Binder mutants against a DUF4145 domain-containing protein from Ensifer adhaerens

Target sequence: MQARRLWLDNARFPGKNTSPAALRERIDAARCWGPPFQLLQTYIARHNRENRSGSETGVVIAFASILDHVLKRLHAQNGTTSDMSFANRIALAKRNTIISDDEFNHLTLVRSIRNAFGHEHDVSLANEPQKSQCEKLYADVIGDGATYPLRRQFSSACAEIMGNLLPRLNSSF

Starting binder sequence: VKKIEQEIRFKNSDLPLKVTAEQSEDDPDKVTVKISTDEGESVPFEMDVDADEDDDDDLFVVLIAVAAFVAGLLSSPN

Computed backbone of the complex, before any changes:
């Protein structure tokens, strides 16, 4: 068993005076979360399946696709047609204030890394610029990743981005 | 790795949350997630996430994604 500590800088968290009892009650109520939670499970399983294959390309492409699908759903629930590229879906999400400036930057890093894997034969997260982009992504989203392999850094950062976005979906979409 | 645990703190709360992800011995594809405070634990969430028994990357991804998801829900006005 391995215990780890993360510090999430989540400005969206409820106010300073939330009592422990009220916080626990909201956590317990959240376990019946409907379709957004079902999507969380489905997307995590998709990643884990690709990760089991050992393919760095498979993991990068899969998680970029997952994040793009989440954006497509967020656009759809706001009545916005988003039949467009991943880059344009990210830009539109920022323009419509669906995502923050920080989230825009993080998703742009994900897209840049994914594009290298879609266009190059001998691409690796260990090669520049993907290595620096992956390290920046992890540092911006989670923190110091120096002890982790780059594939874990990428997957973990994408997992946090996905986890932050999915709760914004309507429970009945 | 069959179990991983993460302490999480939020800017707006003095109350740390602890998130535990534990792989089921009965069905290795399933992971049980618990969220606890100093006042107790949530009811466990069972997730079917196709996790590998020997790869703690899978468990770490589950833990991070769920922690972020819960933080997002707790930030909702609903």
């Amino acid at each position: 068993m391995q215990a780890r500590r993360l510090w999430l800088d989540n400005a969206r968290f409820p106010g300073k005076n939330t009592s422990p009892a009220a916080l626990r009650e909201r956590i317990d109520a959240a376990r019946c979360w409907g379709p957004p939670f079902q999507l969380l499970q489905t997307y995590i399983a998709r990643h884990n399946r690709e990760n089991r294959s050992g393919s760095e390309t498979g993991v990068v492409i899969a998680f970029a696709s997952i994040l793009d699908h989440v954006l497509k759903r967020l656009h759809a629930q706001n009545g916005t047609t988003s039949d467009m590229s991943f880059a344009n879906r990210i830009a539109l999400a920022k323009r419509n204030t669906i995502i923050s400036d920080d989230e825009f930057n993080h998703l742009t890093l994900v897209r840049s890394i994914r594009n290298a894997f879609g266009h190059e034969h001998d691409v690796s997260l260990a090669n520049e610029p993907q290595k620096s982009q992956c390290e920046k992504l992890y540092a911006d989203v989670i923190g110091d990743g120096a002890t982790y392999p780059l594939r874990r850094q990428f997957s973990s950062a994408c997992a946090e981005i996905m986890g932050n976005l999915l709760p914004r979906l309507n429970s009945s979409f | 790795v069959k179990k991983i645990e993460q302490e999480i703190r939020f800017k707006n709360s003095d109350l740390p949350l602890k998130v535990t992800a534990e792989q089921s011995e009965d069905d290795p594809d399933k992971v049980t997630v618990k969220i606890s405070t100093d006042e107790g634990e949530s009811v466990p969430f069972e997730m079917d996430v196709d996790a590998d028994e020997d790869d703690d990357d899978d468990l770490f991804v589950v833990l991070i994604a769920v922690a972020a998801f819960v933080a997002g829900l707790l930030s909702s006005p609903n």

All structures and outcomes here were computed, and none was tested experimentally.

The first mutant was I64N. The binder's helical Ile64 lay against target Leu6, Ala159 and Glu160. According to the prediction, the mutant bound no differently from the starting design, which was kept. Asn64 only grazed the target, while binder Val61 picked up target Ile44 and Ala159, perhaps offsetting the lost packing.

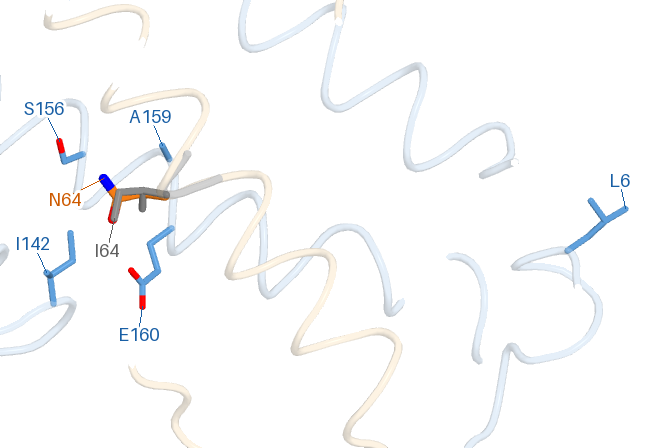
I64N near target Leu6, Ile142, Ser156, Ala159 and Glu160, with the old side chain gray, the new one orange and target residues blue. Throughout, dashed lines are the polar contacts of just the one model drawn; only those that persist from model to model count as bonds in the text.

A68G changed the next helical turn, where Ala68 touched target Glu160 and Gly163. Compared with the starting design, the mutant showed a gain in predicted affinity and became the best design so far. Gly68 formed a backbone-to-backbone hydrogen bond with target Asn164, and binder Phe69 reached target Gly163. Removing the methyl group probably let the helices sit closer.

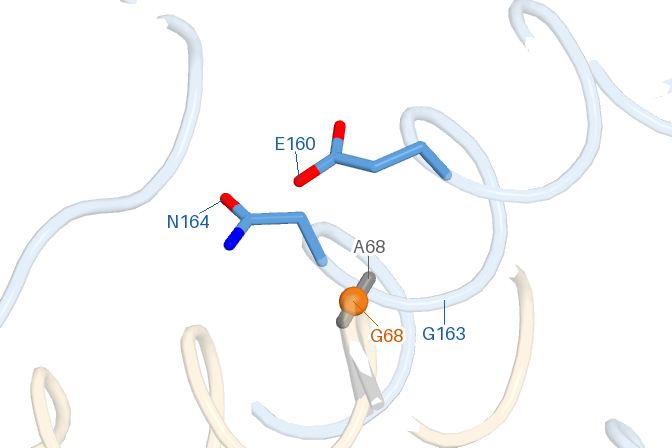
A68G with target Glu160, Gly163 and Asn164.

G72F+L73W enlarged two helix residues. Gly72 had skimmed target Asn164 and Pro167, while Leu73 touched Ala30 and Pro167 and hydrogen-bonded through its backbone to Arg26. Introduced into the best design so far, the pair impaired predicted binding and was dropped. Phe72 met target Pro167 and Arg168, and Trp73 met Ala29 and Trp33, but the binder shifted and lost backbone hydrogen bonds to target Leu6 and Leu8. The rings may have been too bulky together.

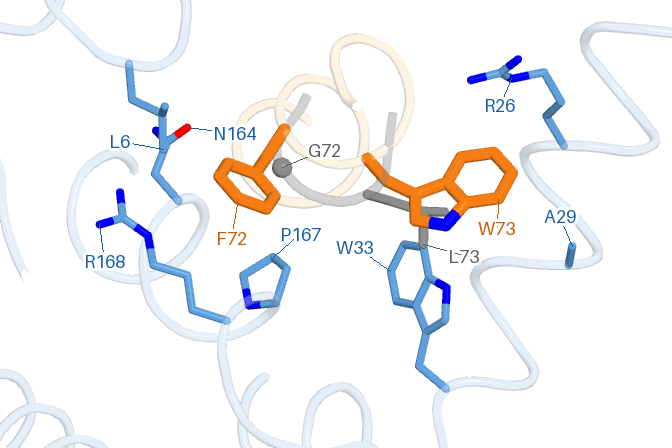
G72F+L73W with target Arg26, Ala29, Trp33, Pro167 and Arg168 among the residues drawn.

D55E lengthened a binder loop residue that hydrogen-bonded to target Asn51. The prediction classed this mutant as affinity-neutral, and it was not kept. Glu55 only brushed Asn51, suggesting that the original bond contributed little.

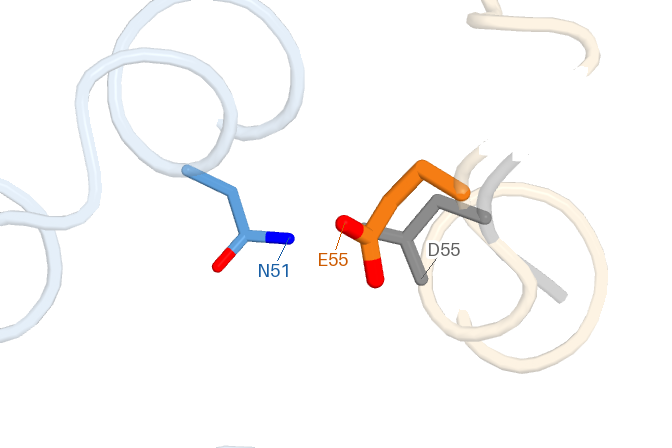
D55E with target Asn51.

D38Q removed a charge from a binder loop residue that grazed target Pro20. The mutant was predicted to associate about as readily as the best design so far, which stayed unchanged. Gln38 rested on Pro20 and its neighbors reached target Arg24, but contacts with target Ile27 and Pro14 were lost elsewhere, possibly cancelling the gains.

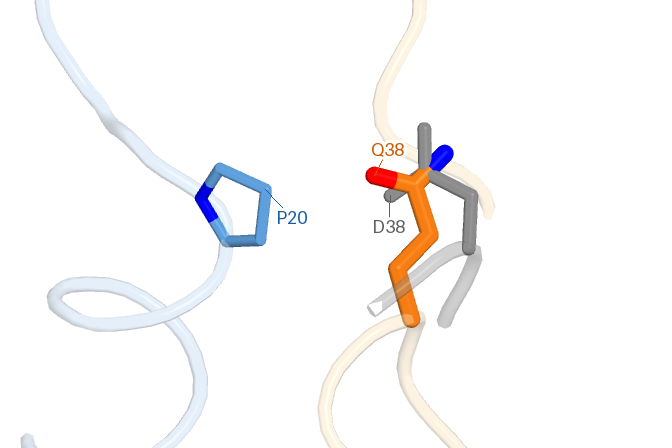
D38Q with target Pro20.

F45M replaced a ring on the binder's fourth strand that lay against target Phe37. Affinity was estimated to be close to that of the best design so far, and Phe45 stayed. Met45 touched target Trp33 instead, so this aromatic patch seemed to accept either hydrophobic side chain.

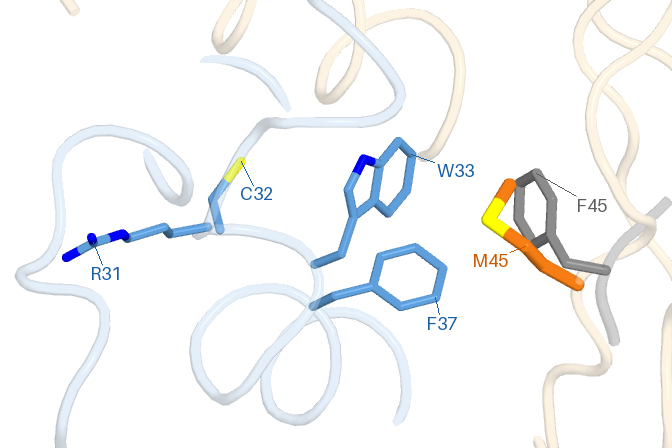
F45M with target Arg31, Cys32, Trp33 and Phe37.

I64N was tried again, now alongside Gly68, where Ile64 touched target Ser156 and Glu160. According to the prediction, the mutant bound better than the best design so far and replaced it. Asn64 contacted target Ile142 and hydrogen-bonded to Ser156, while binder Val61 gained target Ile44, Phe63 and Ala159. The closer approach likely allowed by Gly68 may have brought the amide within bonding range, which would explain why the same swap had been neutral earlier.

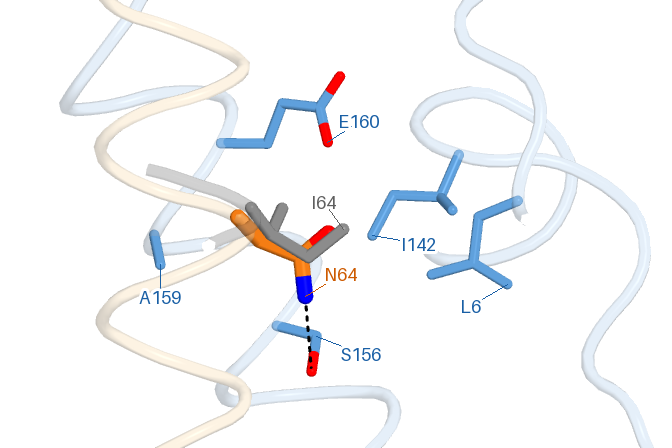
I64N with target Leu6, Ile142, Ser156, Ala159 and Glu160.

T37D+L73Y combined a loop swap with a helix swap. Thr37 had only skimmed target Arg24, and Leu73 touched target Ile27, Ala30, Cys32, Trp33 and Pro167. Compared with the best design so far, the mutant gained predicted affinity, and both swaps were carried forward. Asp37 formed a salt bridge with Arg24 and a hydrogen bond to the backbone of target Ala21, while Tyr73 retained Ala30 and Pro167. Binder Arg9 also engaged target Val141 and Ile142. The new charge pair was a plausible cause, but neither swap was tested alone.

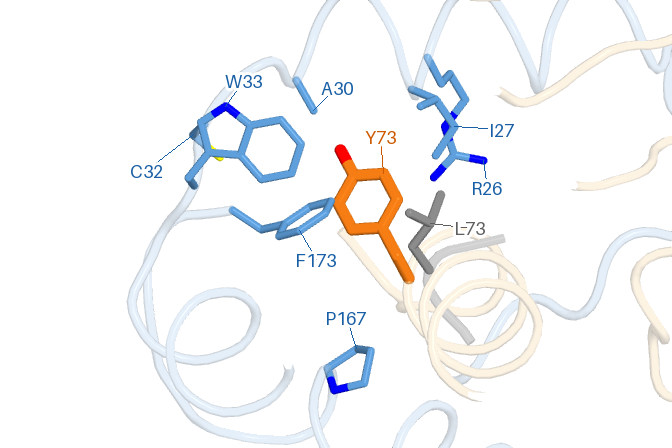
L73Y with target Ile27, Ala30, Cys32, Trp33 and Pro167 among the residues drawn.

L74F altered a binder helix residue lying against target Leu23, Arg26 and Ile27. Introduced into the best design so far, it had essentially no effect on predicted binding and was set aside. Phe74 kept those partners and added target Phe13, but binder Lys11 and Ser75 lost Phe13, so the ring may just have redistributed the packing.

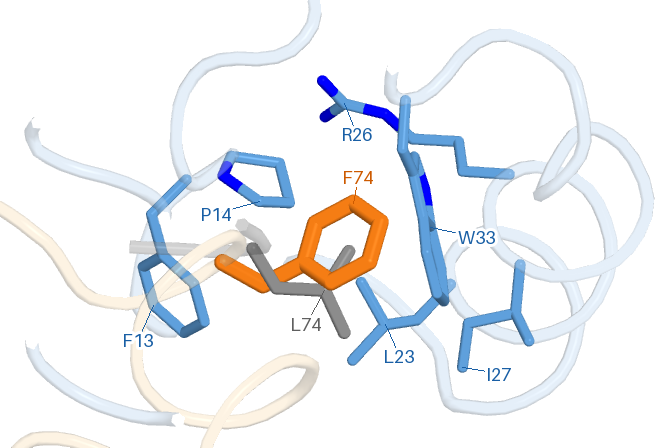
L74F with target Phe13, Pro14, Leu23, Arg26, Ile27 and Trp33.

N78S changed the binder's last residue, which had no lasting contact with the target. The mutant was classed as affinity-neutral in the prediction and was not kept. Ser78 merely brushed target Arg12, consistent with a terminus that contributed little.

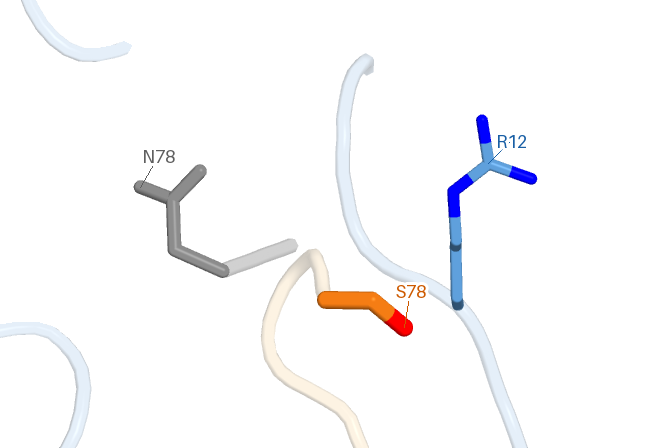
N78S with target Arg12.

P44T+N78S paired that swap with one at binder loop residue Pro44, which also lacked a stable target contact. The mutant was predicted to associate less readily than the best design so far and was dropped. Neither new residue held the target, yet the binder moved, separating its Gln6 from target Glu160 and its Arg9 from Val141 and Ile142. Since N78S alone was neutral, suspicion fell on P44T or the combination. Proline's rigidity may have helped shape the binder.

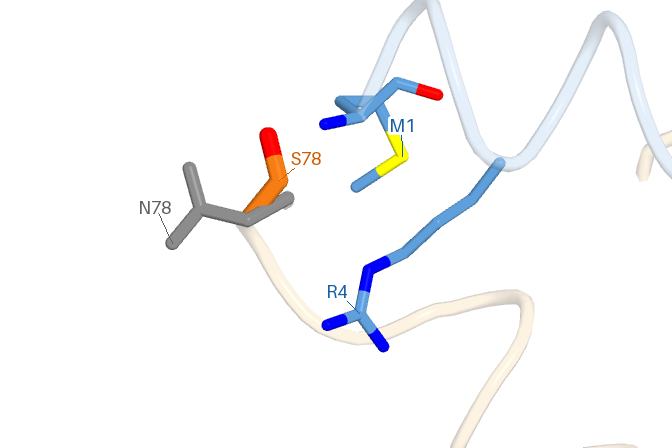
N78S, with the old binder laid onto the new pose and target Met1 and Arg4 drawn.

R9K kept the charge of a binder loop residue that touched target Val141 and Ile142 and hydrogen-bonded to the Val141 backbone. Estimated affinity was close to that of the best design so far, and Arg9 stayed. Lys9 bonded to the Ile142 backbone instead, suggesting that either long, basic side chain could serve.

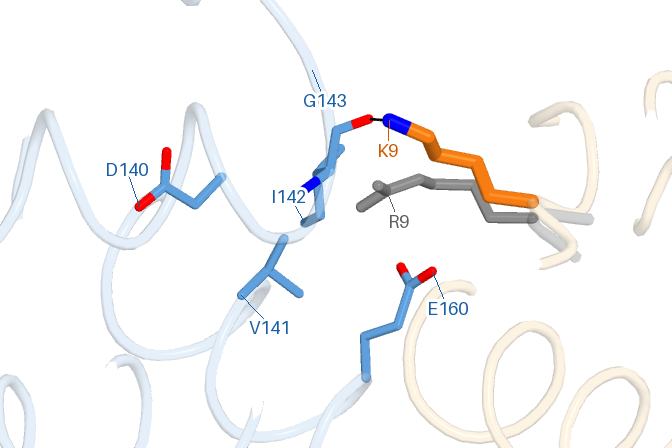
R9K with target Asp140, Val141, Ile142, Gly143 and Glu160.

F10R put a charge in the same loop, where Phe10 rested on target Pro14. According to the prediction, the mutant bound worse than the best design so far, and it was discarded. Arg10 touched target Phe13, but the binder shifted and again lost its Gln6 and Arg9 contacts. A charged side chain probably suited this nonpolar patch poorly.

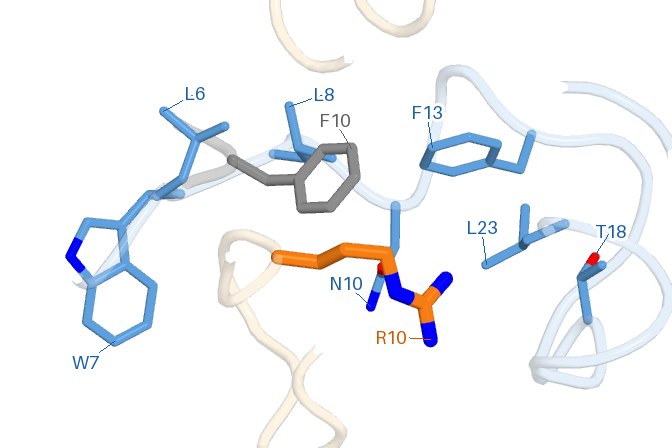
F10R with target Leu6, Trp7, Leu8, Asn10, Phe13, Thr18 and Leu23.

D58N neutralized a binder helix residue that touched target Asn48 and hydrogen-bonded to Asn51. Compared with the best design so far, the mutant showed no real change in predicted affinity and was not kept. Asn58 preserved both contacts and added a hydrogen bond to the Asn48 backbone, so the charge appeared dispensable.

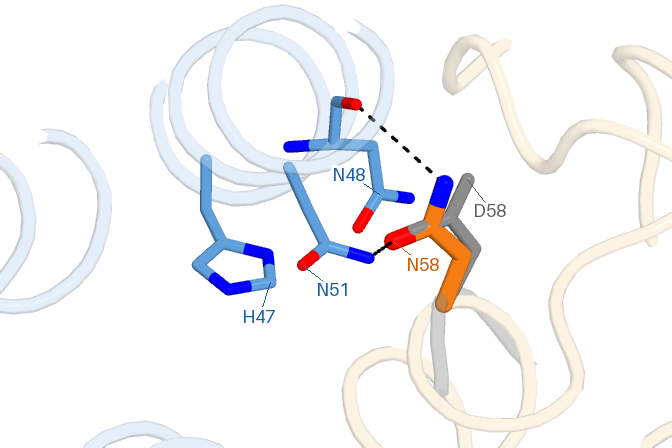
D58N with target His47, Asn48 and Asn51.

L15E+D58E placed glutamates at binder loop residue Leu15, which touched target Pro14, and at Asp58, beside target Asn48 and Asn51. Introduced into the best design so far, the pair severely impaired predicted binding and was dropped. Glu58 kept its partners and added a salt bridge to target Arg52, while Glu15 moved to target Pro20. The binder shifted, and its Gln6 and Arg9 contacts disappeared. Charging a hydrophobic position seemed the likelier cause, though the swaps were not separated.

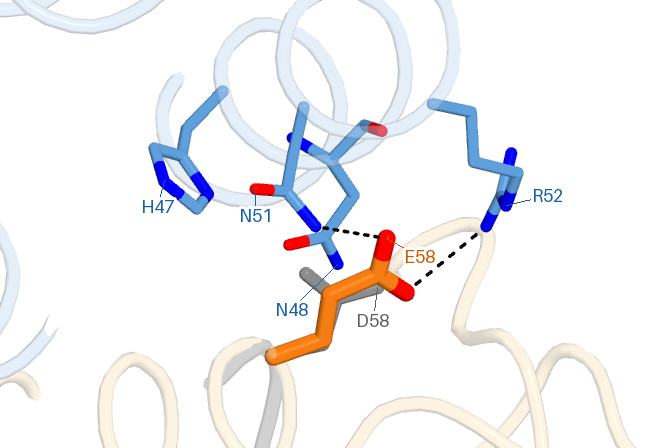
D58E with target His47, Asn48, Asn51 and Arg52.

The best design overall carried T37D+I64N+A68G+L73Y and was predicted to bind far better than the start, with a confidently modelled interface.

Final binder sequence: VKKIEQEIRFKNSDLPLKVTAEQSEDDPDKVTVKISDDEGESVPFEMDVDADEDDDDDLFVVLNAVAGFVAGYLSSPN

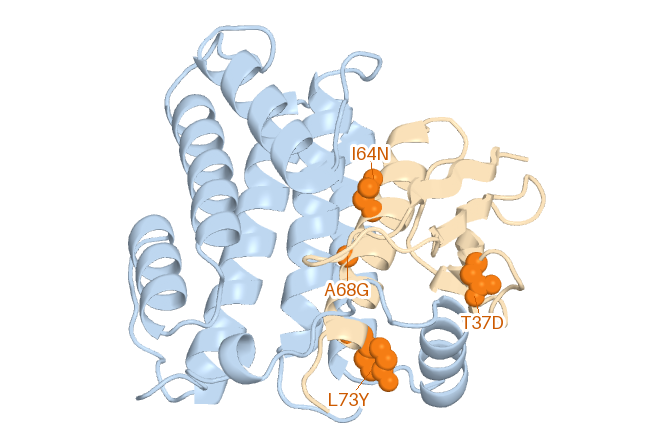
The final complex, with the target pale blue, the binder pale orange and the side chains that differ from the start as orange spheres.

Overall, the predictions favored a binder helix fitted closely to the target, with glycine at 68 beside target Asn164 and, given that glycine, asparagine at 64 bonding to target Ser156. Binder Val61, Ala65 and Phe69 covered the largely hydrophobic surface around target Phe37, Leu40, Ile44 and Ala159, although those positions were never varied. Aspartate at 37, facing target Arg24, was favored together with tyrosine at 73, against target Ala30 and Pro167. Binder Asp50 and Asp57 paired with target arginines at 49, 52, 151 and 152.

The predictions accepted phenylalanine or methionine at binder position 45, leucine or phenylalanine at 74, arginine or lysine at 9, and aspartate or asparagine at 58. They favored keeping binder Phe10 and, less certainly, Leu15 hydrophobic near target Pro14. They argued against large rings at both 72 and 73, and probably against replacing Pro44. Every mutant with weaker predicted binding had shifted on the target and lost contacts near the binder's N-terminus, even when it gained new ones locally.